Researcher: The target is diaminopimelate epimerase from Actinomycetes: MPTRFRKIHGAGNDFILFTNPEPRDVTAWAKEAERLCARRTGVGADGLVVSRINDKRPTEYDVSCFNADGSVATMCGNALRCAAWAVHHDDGFPAKRRLRLRMAGVVHEACVDPASVWITAEVNAIRPRVLQALINGRPTWFDSVHTGTEHVVAVVSDVDAIATEVVGRVVRHHENVAPVGTNVNFVQRLGSQALKIRTYERGVEAETLSCGSGAVAAVAIATLRGLVGKREVTVHNQAGDPLTVRPHEDQPNRAAWVGGPVTHTFEGVLA

The starting design is a 74-residue minibinder: MFEFNGIDFDLEEEALNKFLDGGVKNRDELIEDYIKELIKKGYSEEEIEAEVKILMKRLKRFLKRKRRKKRRRR

A model of the two together, with the target as the first chain:
Amino acid sequence: MPTRFRKIHGAGNDFILFTNPEPRDVTAWAKEAERLCARRTGVGADGLVVSRINDKRPTEYDVSCFNADGSVATMCGNALRCAAWAVHHDDGFPAKRRLRLRMAGVVHEACVDPASVWITAEVNAIRPRVLQALINGRPTWFDSVHTGTEHVVAVVSDVDAIATEVVGRVVRHHENVAPVGTNVNFVQRLGSQALKIRTYERGVEAETLSCGSGAVAAVAIATLRGLVGKREVTVHNQAGDPLTVRPHEDQPNRAAWVGGPVTHTFEGVLA
Amino acid sequence: MFEFNGIDFDLEEEALNKFLDGGVKNRDELIEDYIKELIKKGYSEEEIEAEVKILMKRLKRFLKRKRRKKRRRR
């Protein structure tokens, strides 16, 4: 049984993290996530992250992310960045040395430097005008993009003027994205190469403080619409610490790096 | 804005798999072969030292994991 954990967050999205623990099945980890993530009766976190060296591909680490309710996340950029930080430190990677993480069958490259932890995300299947919803009484178009998970993005003049929970819930369940639904992002251009986003996350079923894949989605759509250039973009969120998104150097139209600080707050031992 | 070191993941994986599949006699041969390949790729002495440490840690974890799987299935 693993007895040690790290408490770590990316942009305020906090996790209980285990590296290379004894094997357990998904159901057992889901139950541990529910127990340990409880804020008063457990350690307290948004989720539980497990990283393990891959059995068949020794250059990859498998990363599993369990939400506090025990459900499994298919893509969580903050969890991947936290896992990358831990792998980097445990295995003594030099700064900026790339490593590979696999989450839900998708491989992400990661890189750790003193200021930021970076992961790659896919940018696929961009489709304009996939659905329309009312925002402050006005029909507004959403574009879709897949970053390893489903996203829709609406460009708005002021994200702070949006009832994100209400509109997000409607769009999350819109018939045009049924049955699986989608993550819902609202993006505002703040200036040259700067955006502000708000995200209603599928699986969380609420607005979150930050979403790494949502930042990638927002930048992809903003770039397509000519609001920002195809280079590094600062993405402000509700968490305070911005994320940075840049095109992948080898596949600038199909992948992006997303980066931001990761904070290891403490280590603990389970009783 | 950021530059990531050009690490050849295929080279690293090839080295580990060769050892695990019995294609080298021992850890010393693995390390010697790996260093030769890193030199061919233009890595500095400092980079090579770091990469060998990473390779050995990955190998240790991989072998420990296989041993735990055998014990669990007994």

What is the site like?

Modeller: It spans the target's R52 to Y61 and D90 to R100, plus nearby residues, mixing charged and hydrophobic side chains. All structures and outcomes here are model predictions, plausible but untested by experiment.

Researcher: The first step is E12S, in the binder's helix 1. What does the glutamate touch?

Modeller: The starting design has no reliable pose, so no contacts can be assigned. The replacement ranks worse and is equally hard to place, leaving the cause unclear.

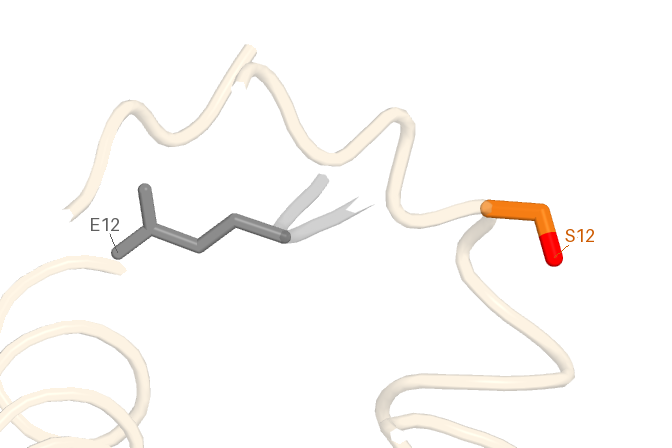
E12S, with no target residue near enough to draw; close-ups show old side chains in gray, new ones in orange and target residues in blue. Dashes in these pictures mark polar contacts in a single prediction; the discussion ignores those that don't recur across predictions.

Researcher: And E51A, in helix 3?

Modeller: E51's partners are likewise unknown. Alanine comes out behind in the prediction, with no settled pose to explain why.

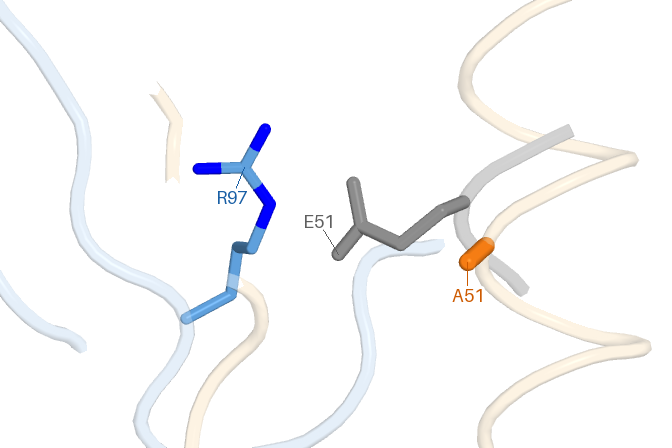
E51A with the target's R97.

Researcher: What about K66Y, further along helix 3?

Modeller: K66 has no assignable contacts either. The predicted effect is positive, and this design becomes the parent, the one later replacements build on. It adopts a defined pose, yet Y66 makes no consistent contact with the target, so contacts don't explain the gain.

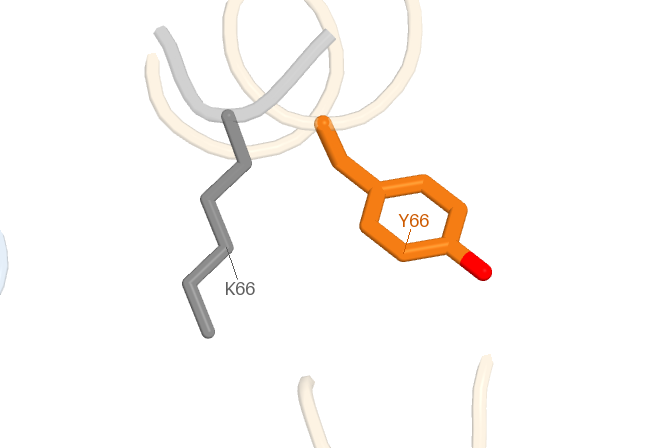
K66Y, with no target residue near enough to draw.

Researcher: How does E51D fare?

Modeller: In the parent, E51 forms a salt bridge with the target's R97. Aspartate scores far below it, and the pose becomes uncertain. The charge is unchanged, so glutamate's extra reach probably matters.

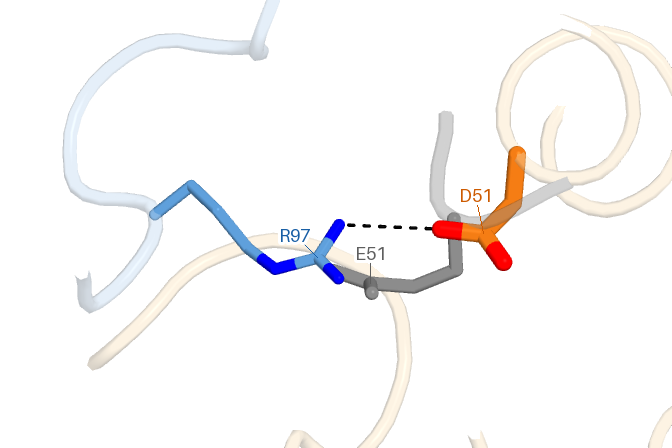
E51D with the target's R97.

Researcher: What does R58W do in helix 3?

Modeller: The arginine lies against the target's I53, T59 and Y61 and hydrogen-bonds to Y61, though it sits near the similarly charged R97. Tryptophan ranks far worse, with no dependable pose. Its rigid rings may fit poorly where a flexible, polar side chain lay.

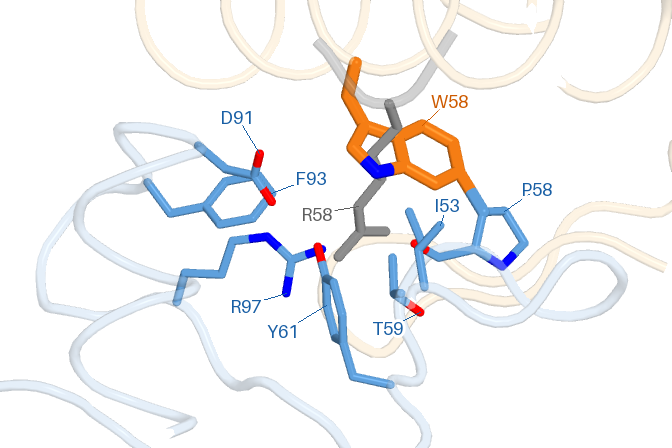
R58W with target residues including I53, T59, Y61 and R97.

Researcher: And F9A, in helix 1?

Modeller: F9 rests on the target's R98, L99 and R100. The predicted effect is strongly negative, and the binder loses its defined position. A methyl group presumably cannot cover the surface that the ring did.

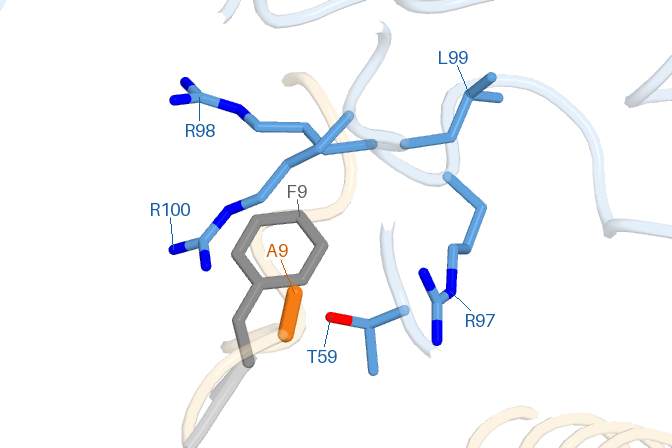
F9A with target residues including R98, L99 and R100.

Researcher: What about L16F, in the same helix?

Modeller: L16 touches the target's P58. Phenylalanine ranks about level, so the parent stays. It also meets P58, while the binder's F62 loses contact with the target's I53. Either hydrophobic side chain seems to serve.

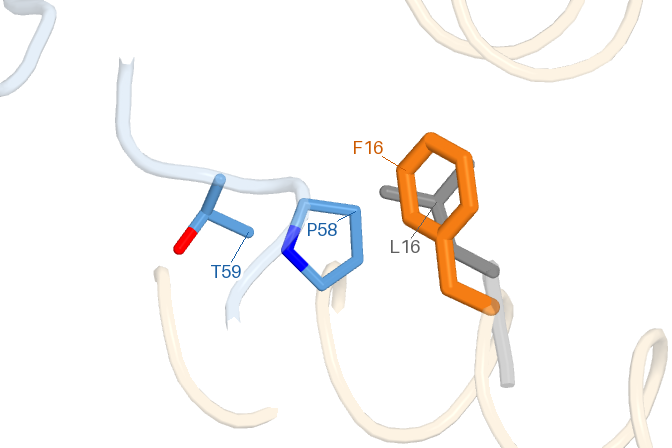
L16F with the target's P58 and T59.

Researcher: Could F9E work, with those arginines nearby?

Modeller: It replaces the ring lying on the target's R98 to R100 with an acid, and comes out far behind in the prediction. No clear pose remains. Opposite charge apparently cannot substitute for packing against leucine and the arginines' carbon chains.

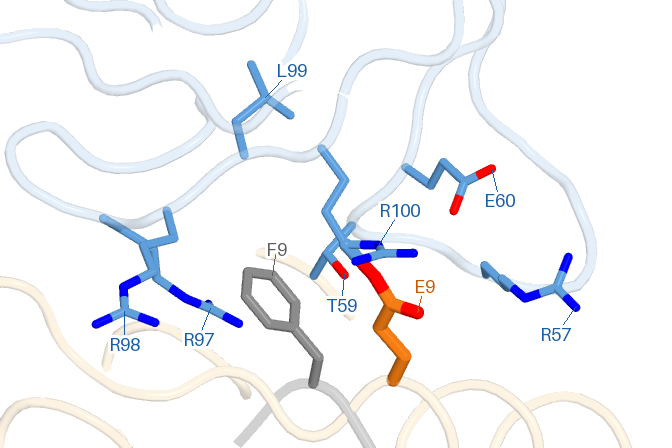
F9E with target residues including R98, L99 and R100.

Researcher: And F9I?

Modeller: This exchanges the same ring for a branched hydrophobic side chain. It ranks worse, though less severely than alanine or glutamate, and also lacks a reliable pose. Hydrophobic bulk probably helps, with a broad, flat ring fitting best.

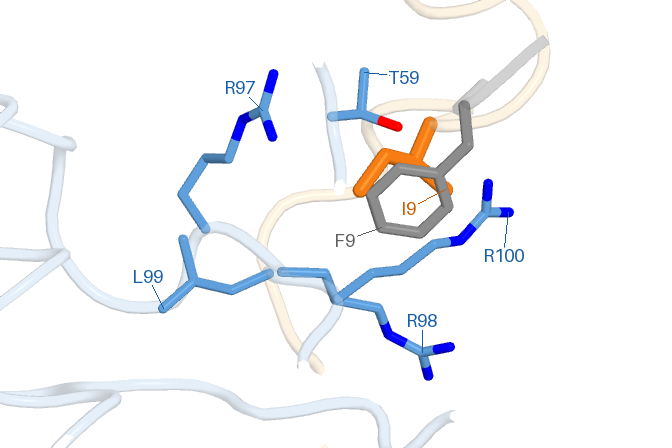
F9I with target residues including R98, L99 and R100.

Researcher: What if R58E reverses the charge near the target's R97?

Modeller: That gives up the arginine touching the target's I53, T59 and Y61. The variant scores far below the parent and cannot be placed with confidence. Arginine's packing and hydrogen bonding seem to outweigh any repulsion.

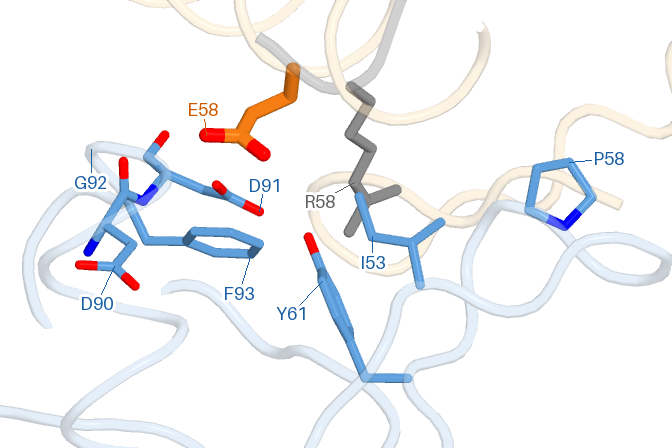
R58E with target residues including I53, Y61 and D91.

Researcher: How about F62N, in helix 3?

Modeller: F62 sits against the target's I53 and P58. The variant is predicted to bind much worse, and its pose is unresolved. Small, polar asparagine is probably a poor partner for those nonpolar residues.

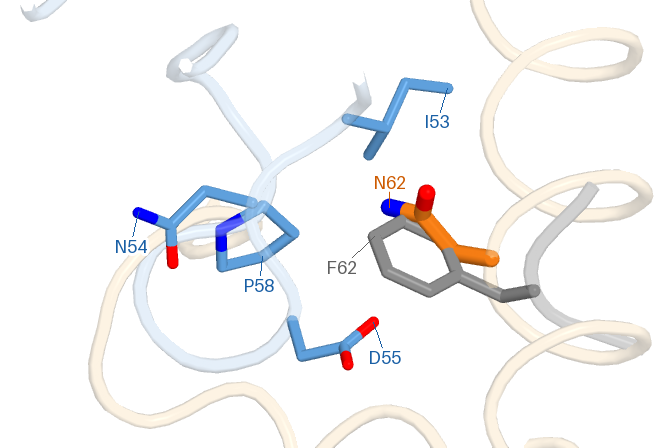
F62N with target residues including I53 and P58.

Researcher: And I54F, in that helix too?

Modeller: I54 contacts the target's F93 and R97. Phenylalanine comes out behind in the prediction. It keeps both and adds P94, while the binder's E13 gains bonds to T59 and R100, and F62 reaches D55. However, the binder's A50 and K57 lose the target's P94 and D91. The larger ring may shift the helix, though the contacts don't settle it.

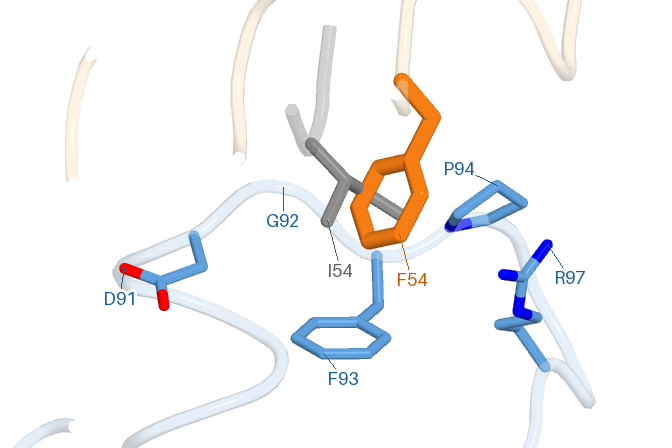
I54F with target residues including F93, P94 and R97.

Researcher: What does R65V do, late in helix 3?

Modeller: R65 lies against the target's D55, forms a salt bridge with it and hydrogen-bonds to the I53 backbone, but is close to the positive R52. Valine ranks better and gives the new parent. It nestles against the target's N20 and I53. The binder's E13 gains contacts with R57 and T59, and its I54 with P94, while its A50 and K57 lose P94 and D91, and its R58 loses the hydrogen bond to Y61. Compact packing and less repulsion may more than repay the lost bonds.

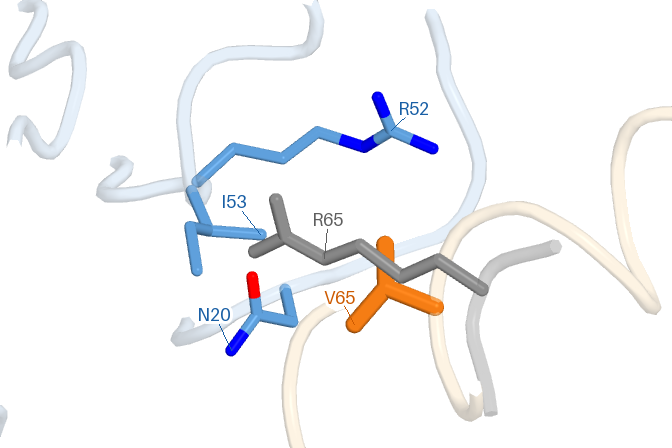
R65V with the target's N20, R52 and I53.

Researcher: And K57V, two helical turns earlier?

Modeller: The binder's K57 hydrogen-bonds to the backbone of the target's G92. The valine variant scores above the parent and takes its place. V57 packs against the target's D91 and F93, although the binder's F4 leaves W257 and its N5 loses a backbone hydrogen bond to K96. A small hydrophobic group beside F93 is likely worth more than a flexible lysine's bond.

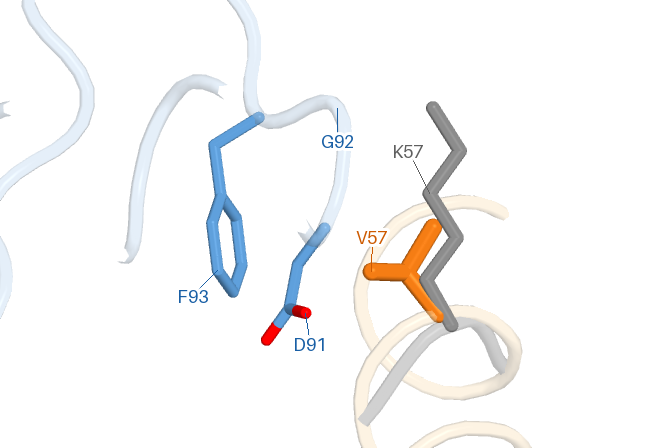
K57V with the target's D91, G92 and F93.

Researcher: What about R58L?

Modeller: R58 now touches the target's T59 and F93, still near R97. Leucine ranks far worse, with no trustworthy pose. The Y61 hydrogen bond is already absent in this parent, so it cannot be the whole explanation. Taken with tryptophan and glutamate, this suggests the position needs arginine's length and perhaps its charge.

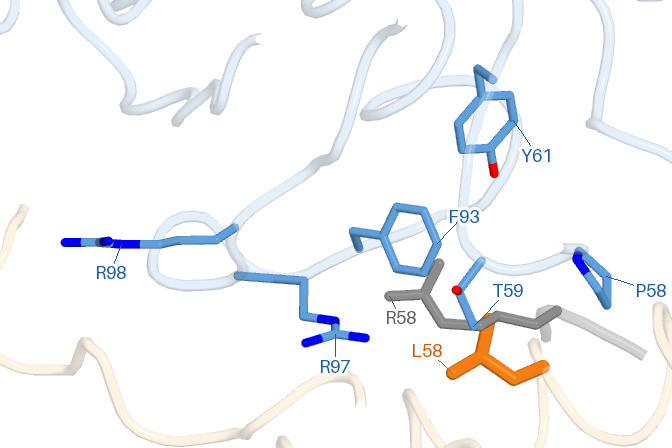
R58L with target residues including T59, F93 and R97.

Researcher: And E12L?

Modeller: E12 now forms a salt bridge with the target's R97. The predicted effect is strongly negative. Leucine touches T59, and the binder's F4 and N5 regain their contacts, F4 adding W118. But the binder's E13 loses its salt bridge to R100, N17 its hydrogen bond to K56, and V57 its contact with F93. Since serine also ranks worse here, the acid is probably what counts.

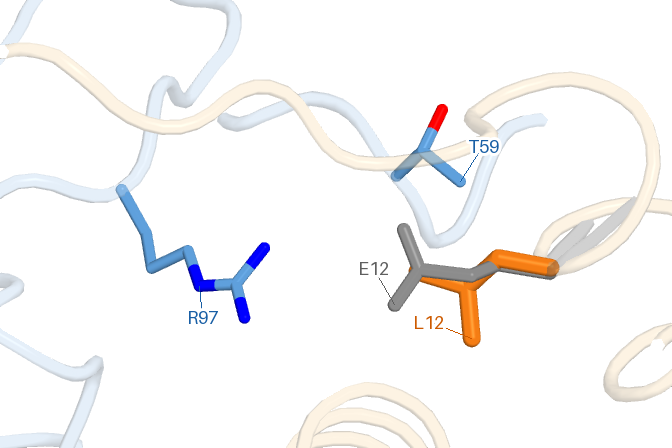
E12L with the target's T59 and R97.

Researcher: Which design is best overall?

Modeller: The one carrying K66Y, R65V and K57V: MFEFNGIDFDLEEEALNKFLDGGVKNRDELIEDYIKELIKKGYSEEEIEAEVKILMVRLKRFLKVYRRKKRRRR

It ranks far better than the start and has a confidently predicted interface. Its Y66 now touches the target's N54 and D55 and hydrogen-bonds to the backbone of I53 and D55.

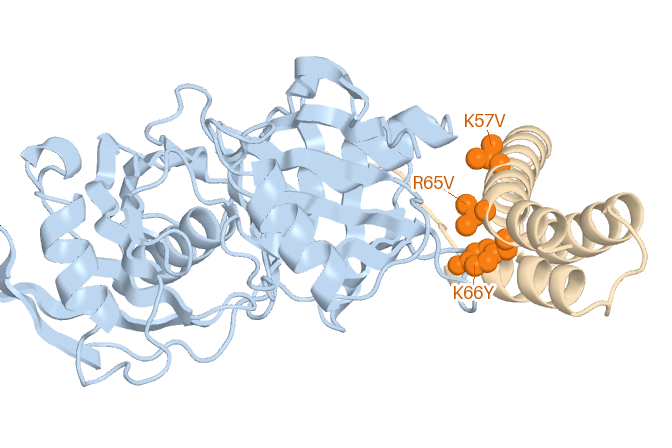
The final complex, with the target pale blue, the binder pale orange and side chains that differ from the start as orange spheres.

Researcher: So what does this target want from a binder?

Modeller: The predictions favor glutamates at binder positions 12 and 51, both reaching the target's R97, and arginine at 58, against T59 and F93. They favor phenylalanine at 9, over the target's R98 to R100, and at 62, over I53 and P58. Compact hydrophobic residues suit 54, 57 and 65, tyrosine suits 66, and 16 accepts leucine or phenylalanine. They argue against shortening or neutralizing the two acids, removing either ring, enlarging I54, or replacing R58 just because it sits near another arginine.